The target is a DUF1822 domain-containing protein from Cyanophyceae: MKNRKTLIIEGSSDRLEQILALFETGELDGTPELKILDVGIIATNCAAIKPVDLYRVWLDSLWSKGFQPAVRSSQATSTNKKIVRFQNISIEIVMTIVPLADLSEIQIFLQIRPVDGKGYLPAGLKVAILDELNEVILQKSTRDRSNLLDLTEDGDLICQLEDSFKLSLMLGDESVVESFPR

The starting binder is a nanobody, numbered sequentially along its chain: QVQLQESGGGLVMTGGSLRLSCAVSGRTLGILELAWFRQAPGKEREFVSGMKRIDGTTYSADSVKDRFTISRDKTKNTVYLQMNSLKPEDTAVYYCAAIRRIIYDDDGERIEITYWGQGTQVTVSS

All structures and verdicts on binding here come from computation, and none from experiment.

Is the L32N mutant predicted to bind the target less or more avidly than the starting nanobody? More avidly, and it becomes the working design. In the binder's CDR1, Leu32 rests against target Asp156, whereas Asn32 only grazes it. Elsewhere, binder Ile103 gains a backbone hydrogen bond with target Ile137. The benefit may come from removing a greasy side chain from beside a carboxylate, from better pairing of CDR3 with the target's strand, or both.

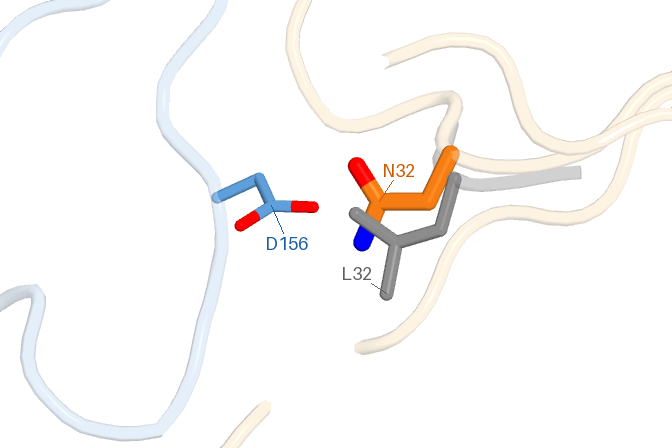
L32N is shown beside target Asp156, with the old side chain gray, the new one orange and the target blue. Dashes in these pictures mark polar contacts in a single prediction; the text counts only contacts that most of the models share.

Would swapping the working design for L29K/R100F/R110K improve predicted binding? No, it is a large setback, with no reliable binding mode. Binder Leu29 in CDR1 normally nestles among target Asp131, Ile137, Leu157 and Phe165. In CDR3, Arg100 forms a salt bridge with target Asp131, and Arg110 skims target Asp154. Burying a lysine in a mostly hydrophobic patch and removing the salt bridge could each be costly, but their effects cannot be separated here.

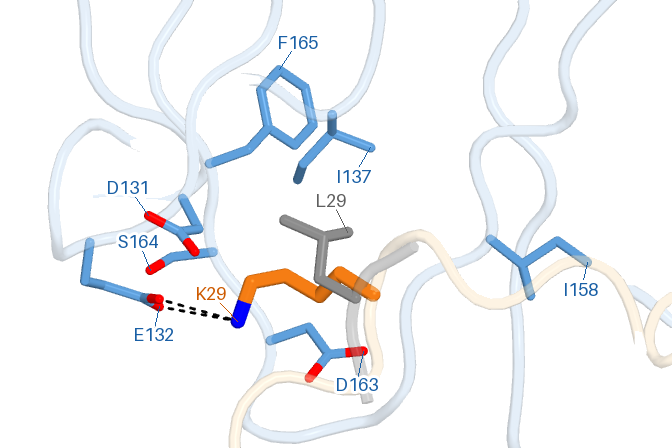
L29K is shown with target Asp131, Ile137 and Phe165.

Does T28V/L29M/Y104L help or harm modelled binding? It harms it badly, leaving the nanobody without a dependable placement. Valine lacks the hydroxyl of binder Thr28, a residue that hydrogen-bonds to target Gln160 and Asp163. Methionine puts a longer, more flexible chain into the hydrophobic patch, and leucine replaces the CDR3 ring lying against target Val136 and Gln139. Any of the three could be responsible.

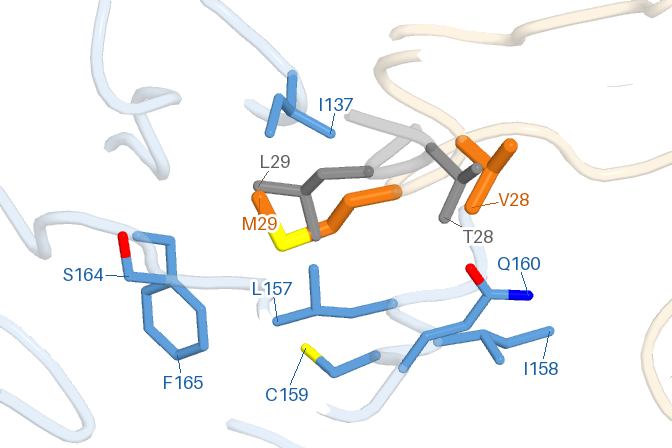
L29M and T28V are shown with target Ile137, Leu157, Gln160 and Phe165.

Does Y104S/D106S/R110P sacrifice predicted binding strength? No, strength is roughly preserved, though the working design stays as it is. Binder Ser104 keeps only glancing contact in place of the tyrosine's packing, Ser106 brushes target Arg143 instead of Ser141, and Pro110 has no lasting partner. Binder Thr28, Arg100 and Ile102 also lose contacts, while Asn32 gains a hydrogen bond to the backbone of target Asp156. The contacts do not explain why these losses cost so little.

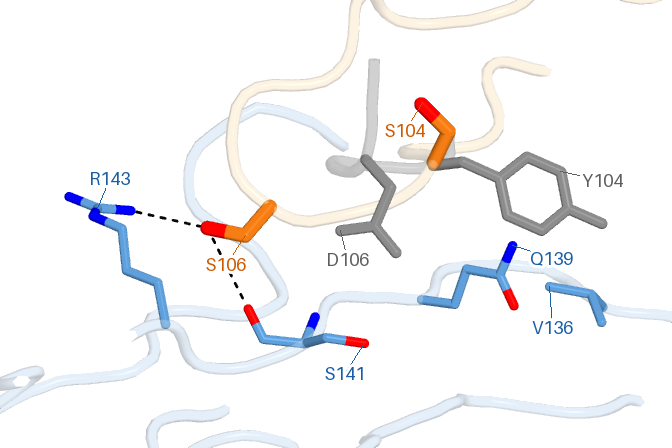
Y104S and D106S are shown with target Val136, Gln139, Ser141 and Arg143.

Should we expect T28E to bind less or more avidly than the working design? Less avidly, so it is dropped. Binder Thr28 hydrogen-bonds to target Gln160 and Asp163, but glutamate makes only faint contact with Gln160. The salt bridge from binder Arg100 and part of Ile103's hold on the target strand also disappear. A longer, negatively charged side chain probably sits poorly beside target Asp163.

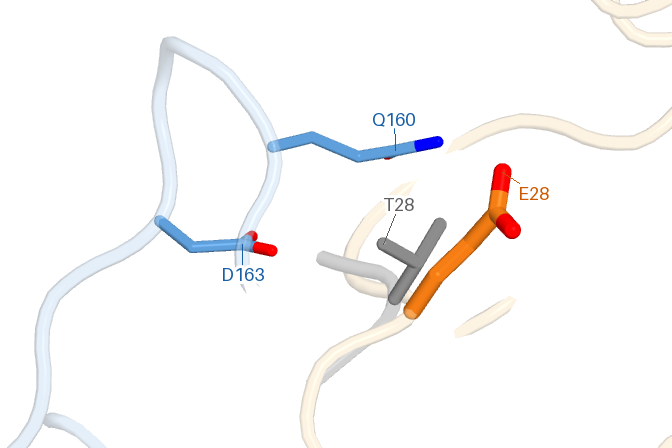
T28E is shown with target Gln160 and Asp163.

Would adopting L29W improve computed binding? No, it is a severe setback, and no credible complex emerges. Tryptophan is hydrophobic, like binder Leu29, but its rigid double ring is much larger. The likely inference is that the space bounded by target Asp131, Ile137, Leu157 and Phe165 selects for size and shape as well as greasiness.

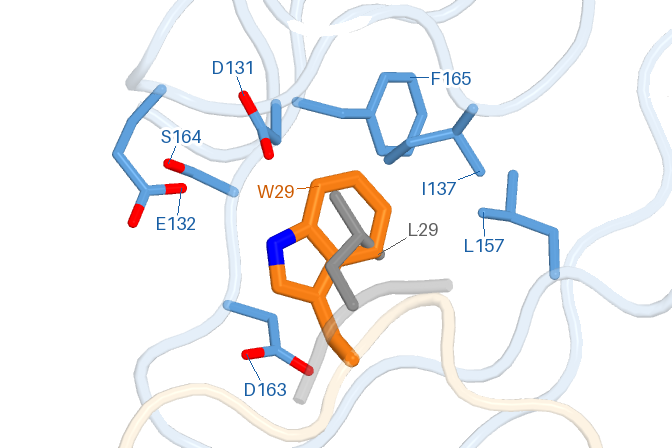
L29W is shown with target Asp131, Ile137, Leu157 and Phe165.

Is D105Y predicted to help or harm binding? It helps greatly, and joins L32N in the working design. In CDR3, Asp105 pairs its backbone with target Gln139 and leans on Lys140. Tyrosine keeps those contacts, adds packing against target Leu151 and Asp154, and hydrogen-bonds to the backbone of Leu151, Asp154 and Gly155. Next door, binder Asp106 now engages target Ser141. The ring apparently carries its hydroxyl into an acidic loop that aspartate is too short, and unsuitably charged, to use.

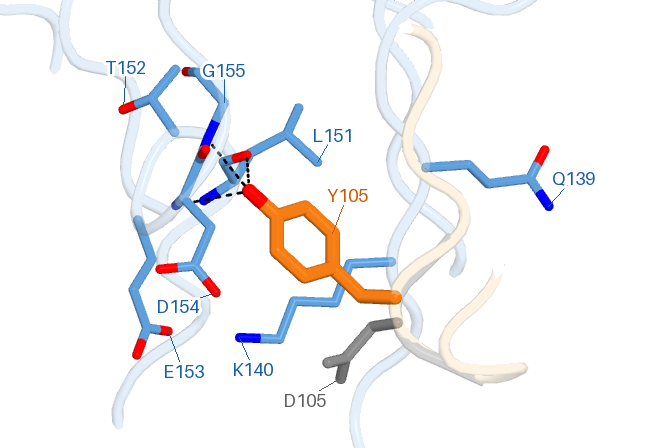
D105Y is shown with target Gln139, Lys140, Leu151, Asp154 and Gly155.

Does I54V/R100Y/D106S give up modelled binding strength? Yes, a great deal, and the binder's position becomes uncertain. Valine shortens CDR2's Ile54, which fits against target Gln107, Asp156 and Ile158. Tyrosine cannot reproduce binder Arg100's salt bridge to target Asp131, and serine replaces the aspartate now hydrogen-bonded to target Ser141. With separate parts of the interface altered together, no single substitution can be blamed.

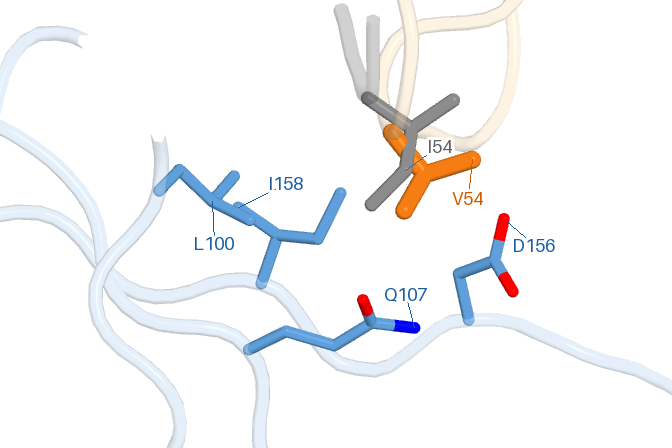
I54V is shown with target Leu100, Gln107, Asp156 and Ile158.

Is the G30I mutant computed to bind less or more avidly? Far less avidly, with no trustworthy bound arrangement. Binder Gly30 in CDR1 hardly meets target Ile137, so lost contacts do not account for the result. A branched side chain may have no room there, or the loop may need a backbone shape that glycine adopts more easily.

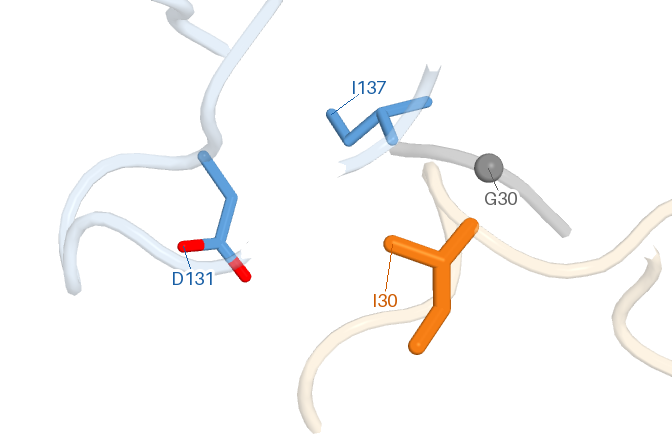
G30I is shown with target Asp131 and Ile137.

Would moving to Y104R/Y105D/R110P be a predicted improvement? No, a setback. Back at aspartate, binder position 105 retains its backbone pairing with target Gln139 but lets go of Lys140, Leu151, Asp154 and Gly155. Binder Arg104 still lies against target Val136, though no longer Gln139. Binder Pro110 forfeits the arginine's salt bridge to target Asp154, and binder Asp106 loses its hydrogen bonds to target Ser141. Given the earlier gain from Tyr105, its removal probably contributes.

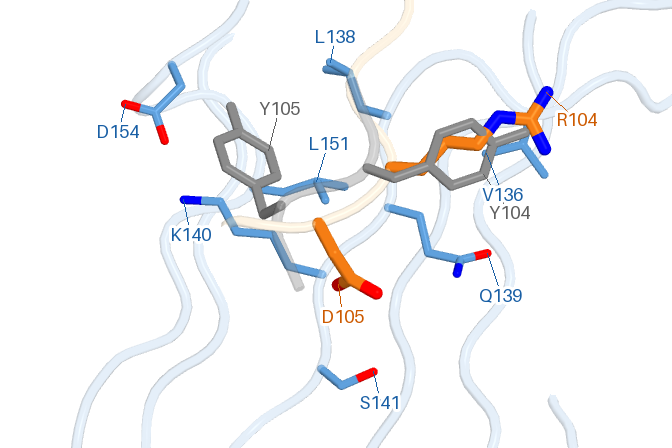
Y105D and Y104R are shown with target Val136, Gln139, Lys140, Leu151 and Asp154.

Does L29I help or harm expected binding? Neither, really, and the working design keeps its leucine. Binder Ile29 still fits against target Ile137, Leu157 and Phe165, exchanging contact with Asp131 for a hydrogen bond from its own backbone to target Asp163. The patch seems to accept a differently branched aliphatic side chain of the same size.

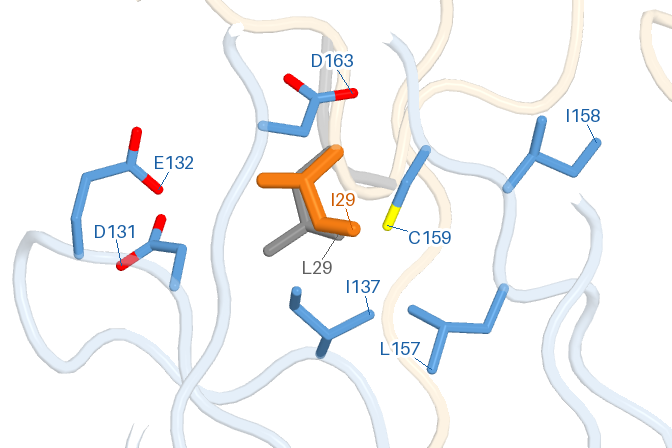
L29I is shown with target Asp131, Ile137, Leu157 and Asp163.

Does G26S/D106N/R110K sacrifice computed binding strength? Yes, heavily, and no convincing complex is found. Binder Gly26 in CDR1 only skirts target Glu162, but binder Asp106 hydrogen-bonds to target Ser141 and binder Arg110 pairs with target Asp154. Each substitution looks mild, yet they respectively reduce backbone freedom, remove a charge and reshape a charged group. Which matters most is unresolved.

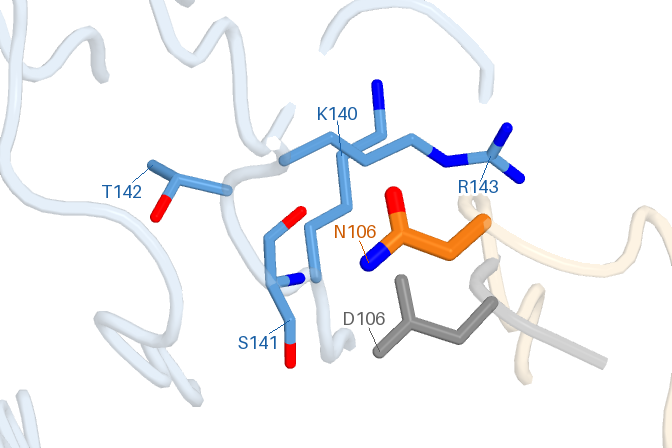
D106N is shown with target Lys140, Ser141, Thr142 and Arg143.

Is I103L predicted to bind less or more avidly than the working design? About equally, and it is not carried forward. Binder Leu103 preserves the backbone hydrogen bonds with target Ile137 and Gln139 and the packing against Leu138 and Asp154. Binder Leu29 and Arg110 lose some contact without evident cost. Because this CDR3 position works partly through its backbone, the exact branching of its side chain may matter little.

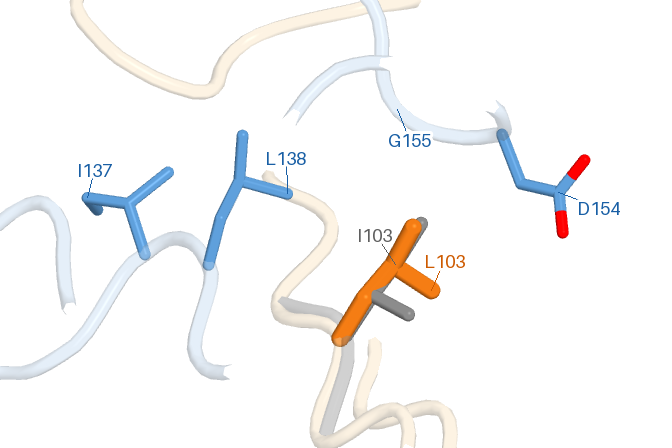
I103L is shown with target Ile137, Leu138, Asp154 and Gly155.

Would exchanging the working design for T28Y improve modelled binding? No, it is a major setback, and the nanobody shifts on the target. Binder Thr28 hydrogen-bonds to target Asp163 through both backbone and side chain, whereas tyrosine retains only the packing against target Gln160. Tyrosine has a hydroxyl too, but its bulky ring presumably holds that group too far out.

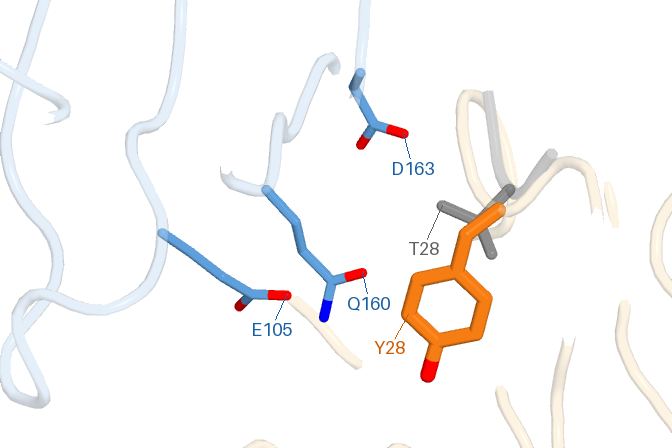
T28Y is shown with target Glu105, Gln160 and Asp163, the old binder laid onto the new pose.

Does D106S alone help or harm predicted binding? It harms it greatly, leaving no well-defined binding mode. Binder Asp106 sits against target Ser141 and hydrogen-bonds to its backbone and side chain, which a shorter, neutral serine may be unable to match. Yet the same substitution is tolerated in Y104S/D106S/R110P, made when Asp106 scarcely reaches the target. The aspartate may become important only once Tyr105 is present, although that mutant's other substitutions could also have compensated.

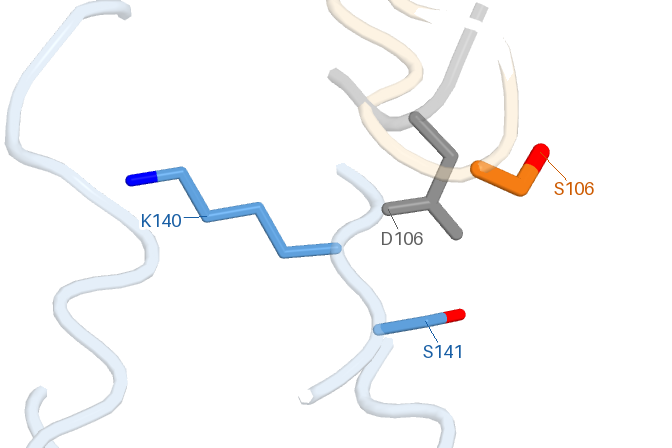
D106S is shown with target Lys140 and Ser141.

Is L29R expected to sacrifice binding strength? Yes, severely, and the binder cannot be placed with any assurance. Arginine brings a long, charged side chain to where binder Leu29 meets target Ile137, Leu157 and Phe165. Target Asp131 is close by, but any attraction to it apparently fails to repay the loss of a compact hydrophobic fit.

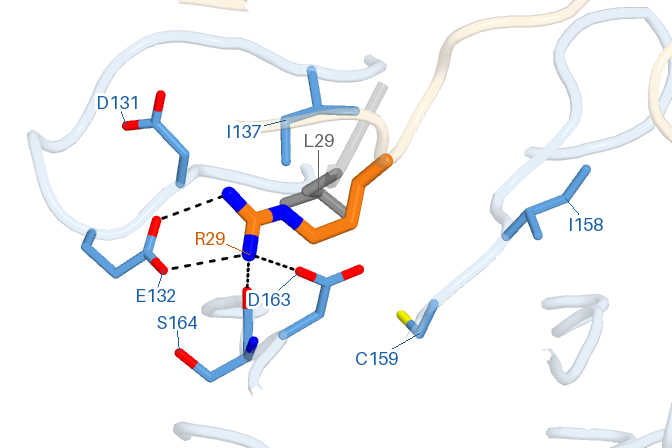
L29R is shown with target Asp131, Glu132, Ile137 and Asp163.

Is R27T/L29I/R101F modelled to bind less or more avidly? More avidly, and all three substitutions enter the working design. In CDR1, Thr27 stays against target Glu132 but gives up the arginine's salt bridge there and its hydrogen bond to target Glu162. Binder Ile29 contacts target Asp131, Leu157 and Phe165, while Phe101 in CDR3 remains marginal, like the arginine it replaces. Binder Lys74 and Arg100 gain packing against target Glu105 and Ile137, respectively. L29I alone is neutral, which points to the other substitutions or the combination, but the contacts offer no clear explanation.

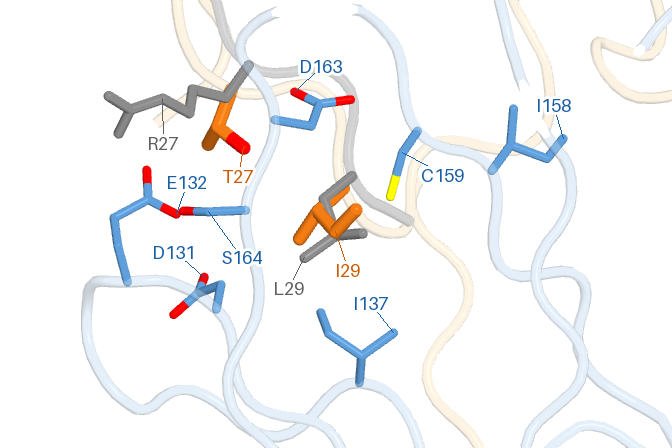
L29I and R27T are shown with target Asp131, Glu132, Ile137 and Asp163.

Would taking up T28I improve predicted binding? No, it is a setback, so threonine stays. Binder Ile28 keeps the backbone hydrogen bond to target Asp163 and rests against Gln160, but cannot make threonine's side-chain hydrogen bond. Binder Ile29, Arg100 and Ile103 also lose some packing. Since both side chains are beta-branched, the missing hydroxyl or the added bulk is the likely cause.

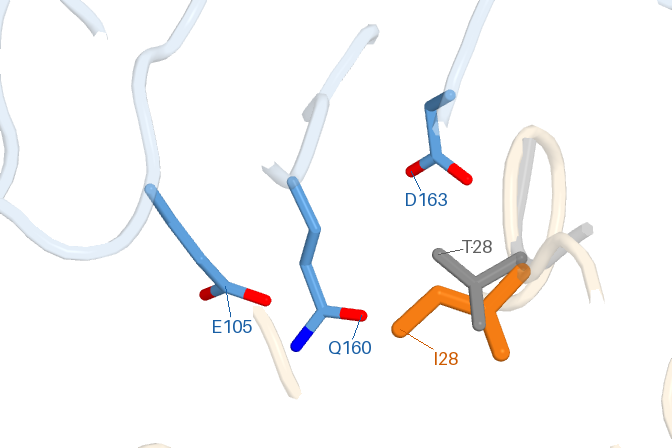
T28I is shown with target Glu105, Gln160 and Asp163.

The best design overall carries R27T/L29I/L32N/R101F/D105Y and is predicted to bind far better than the starting nanobody: QVQLQESGGGLVMTGGSLRLSCAVSGTTIGINELAWFRQAPGKEREFVSGMKRIDGTTYSADSVKDRFTISRDKTKNTVYLQMNSLKPEDTAVYYCAAIRFIIYYDDGERIEITYWGQGTQVTVSS

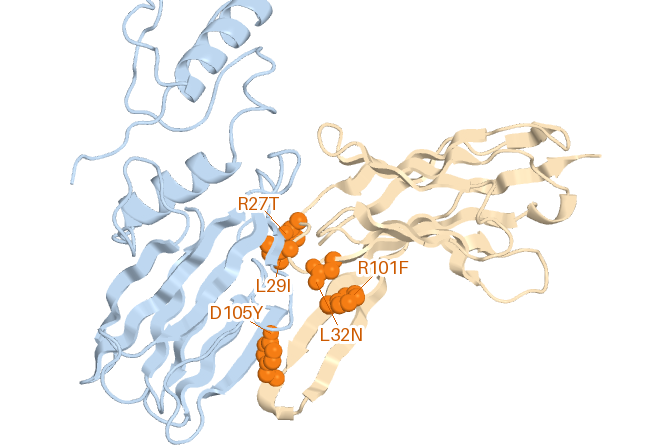
The whole final complex is shown with the target pale blue, the binder pale orange and the side chains that differ from the start as orange spheres.

Against this target, the predictions favor a CDR3 that pairs its backbone with target Ile137 and Gln139. Binder position 103 takes isoleucine or leucine, and tyrosine at 105 gives the clearest gain, reaching the target loop from Leu151 to Gly155. Alongside that tyrosine, they favor aspartate over serine at 106, facing target Ser141.

In CDR1, they favor a small hydrogen-bonding threonine at 28 beside target Asp163, leucine or isoleucine at 29 against target Leu157 and Phe165, glycine at 30, and asparagine over leucine at 32. The modelled interface also rests on binder residues never varied alone: Ile54 against target Ile158, Arg100 paired with target Asp131, and the positively charged Arg53, Arg72 and Lys74 around target Glu105. The predictions argue against larger or acidic side chains at binder position 28, charge or a bulky ring at 29, and a branched side chain at 30.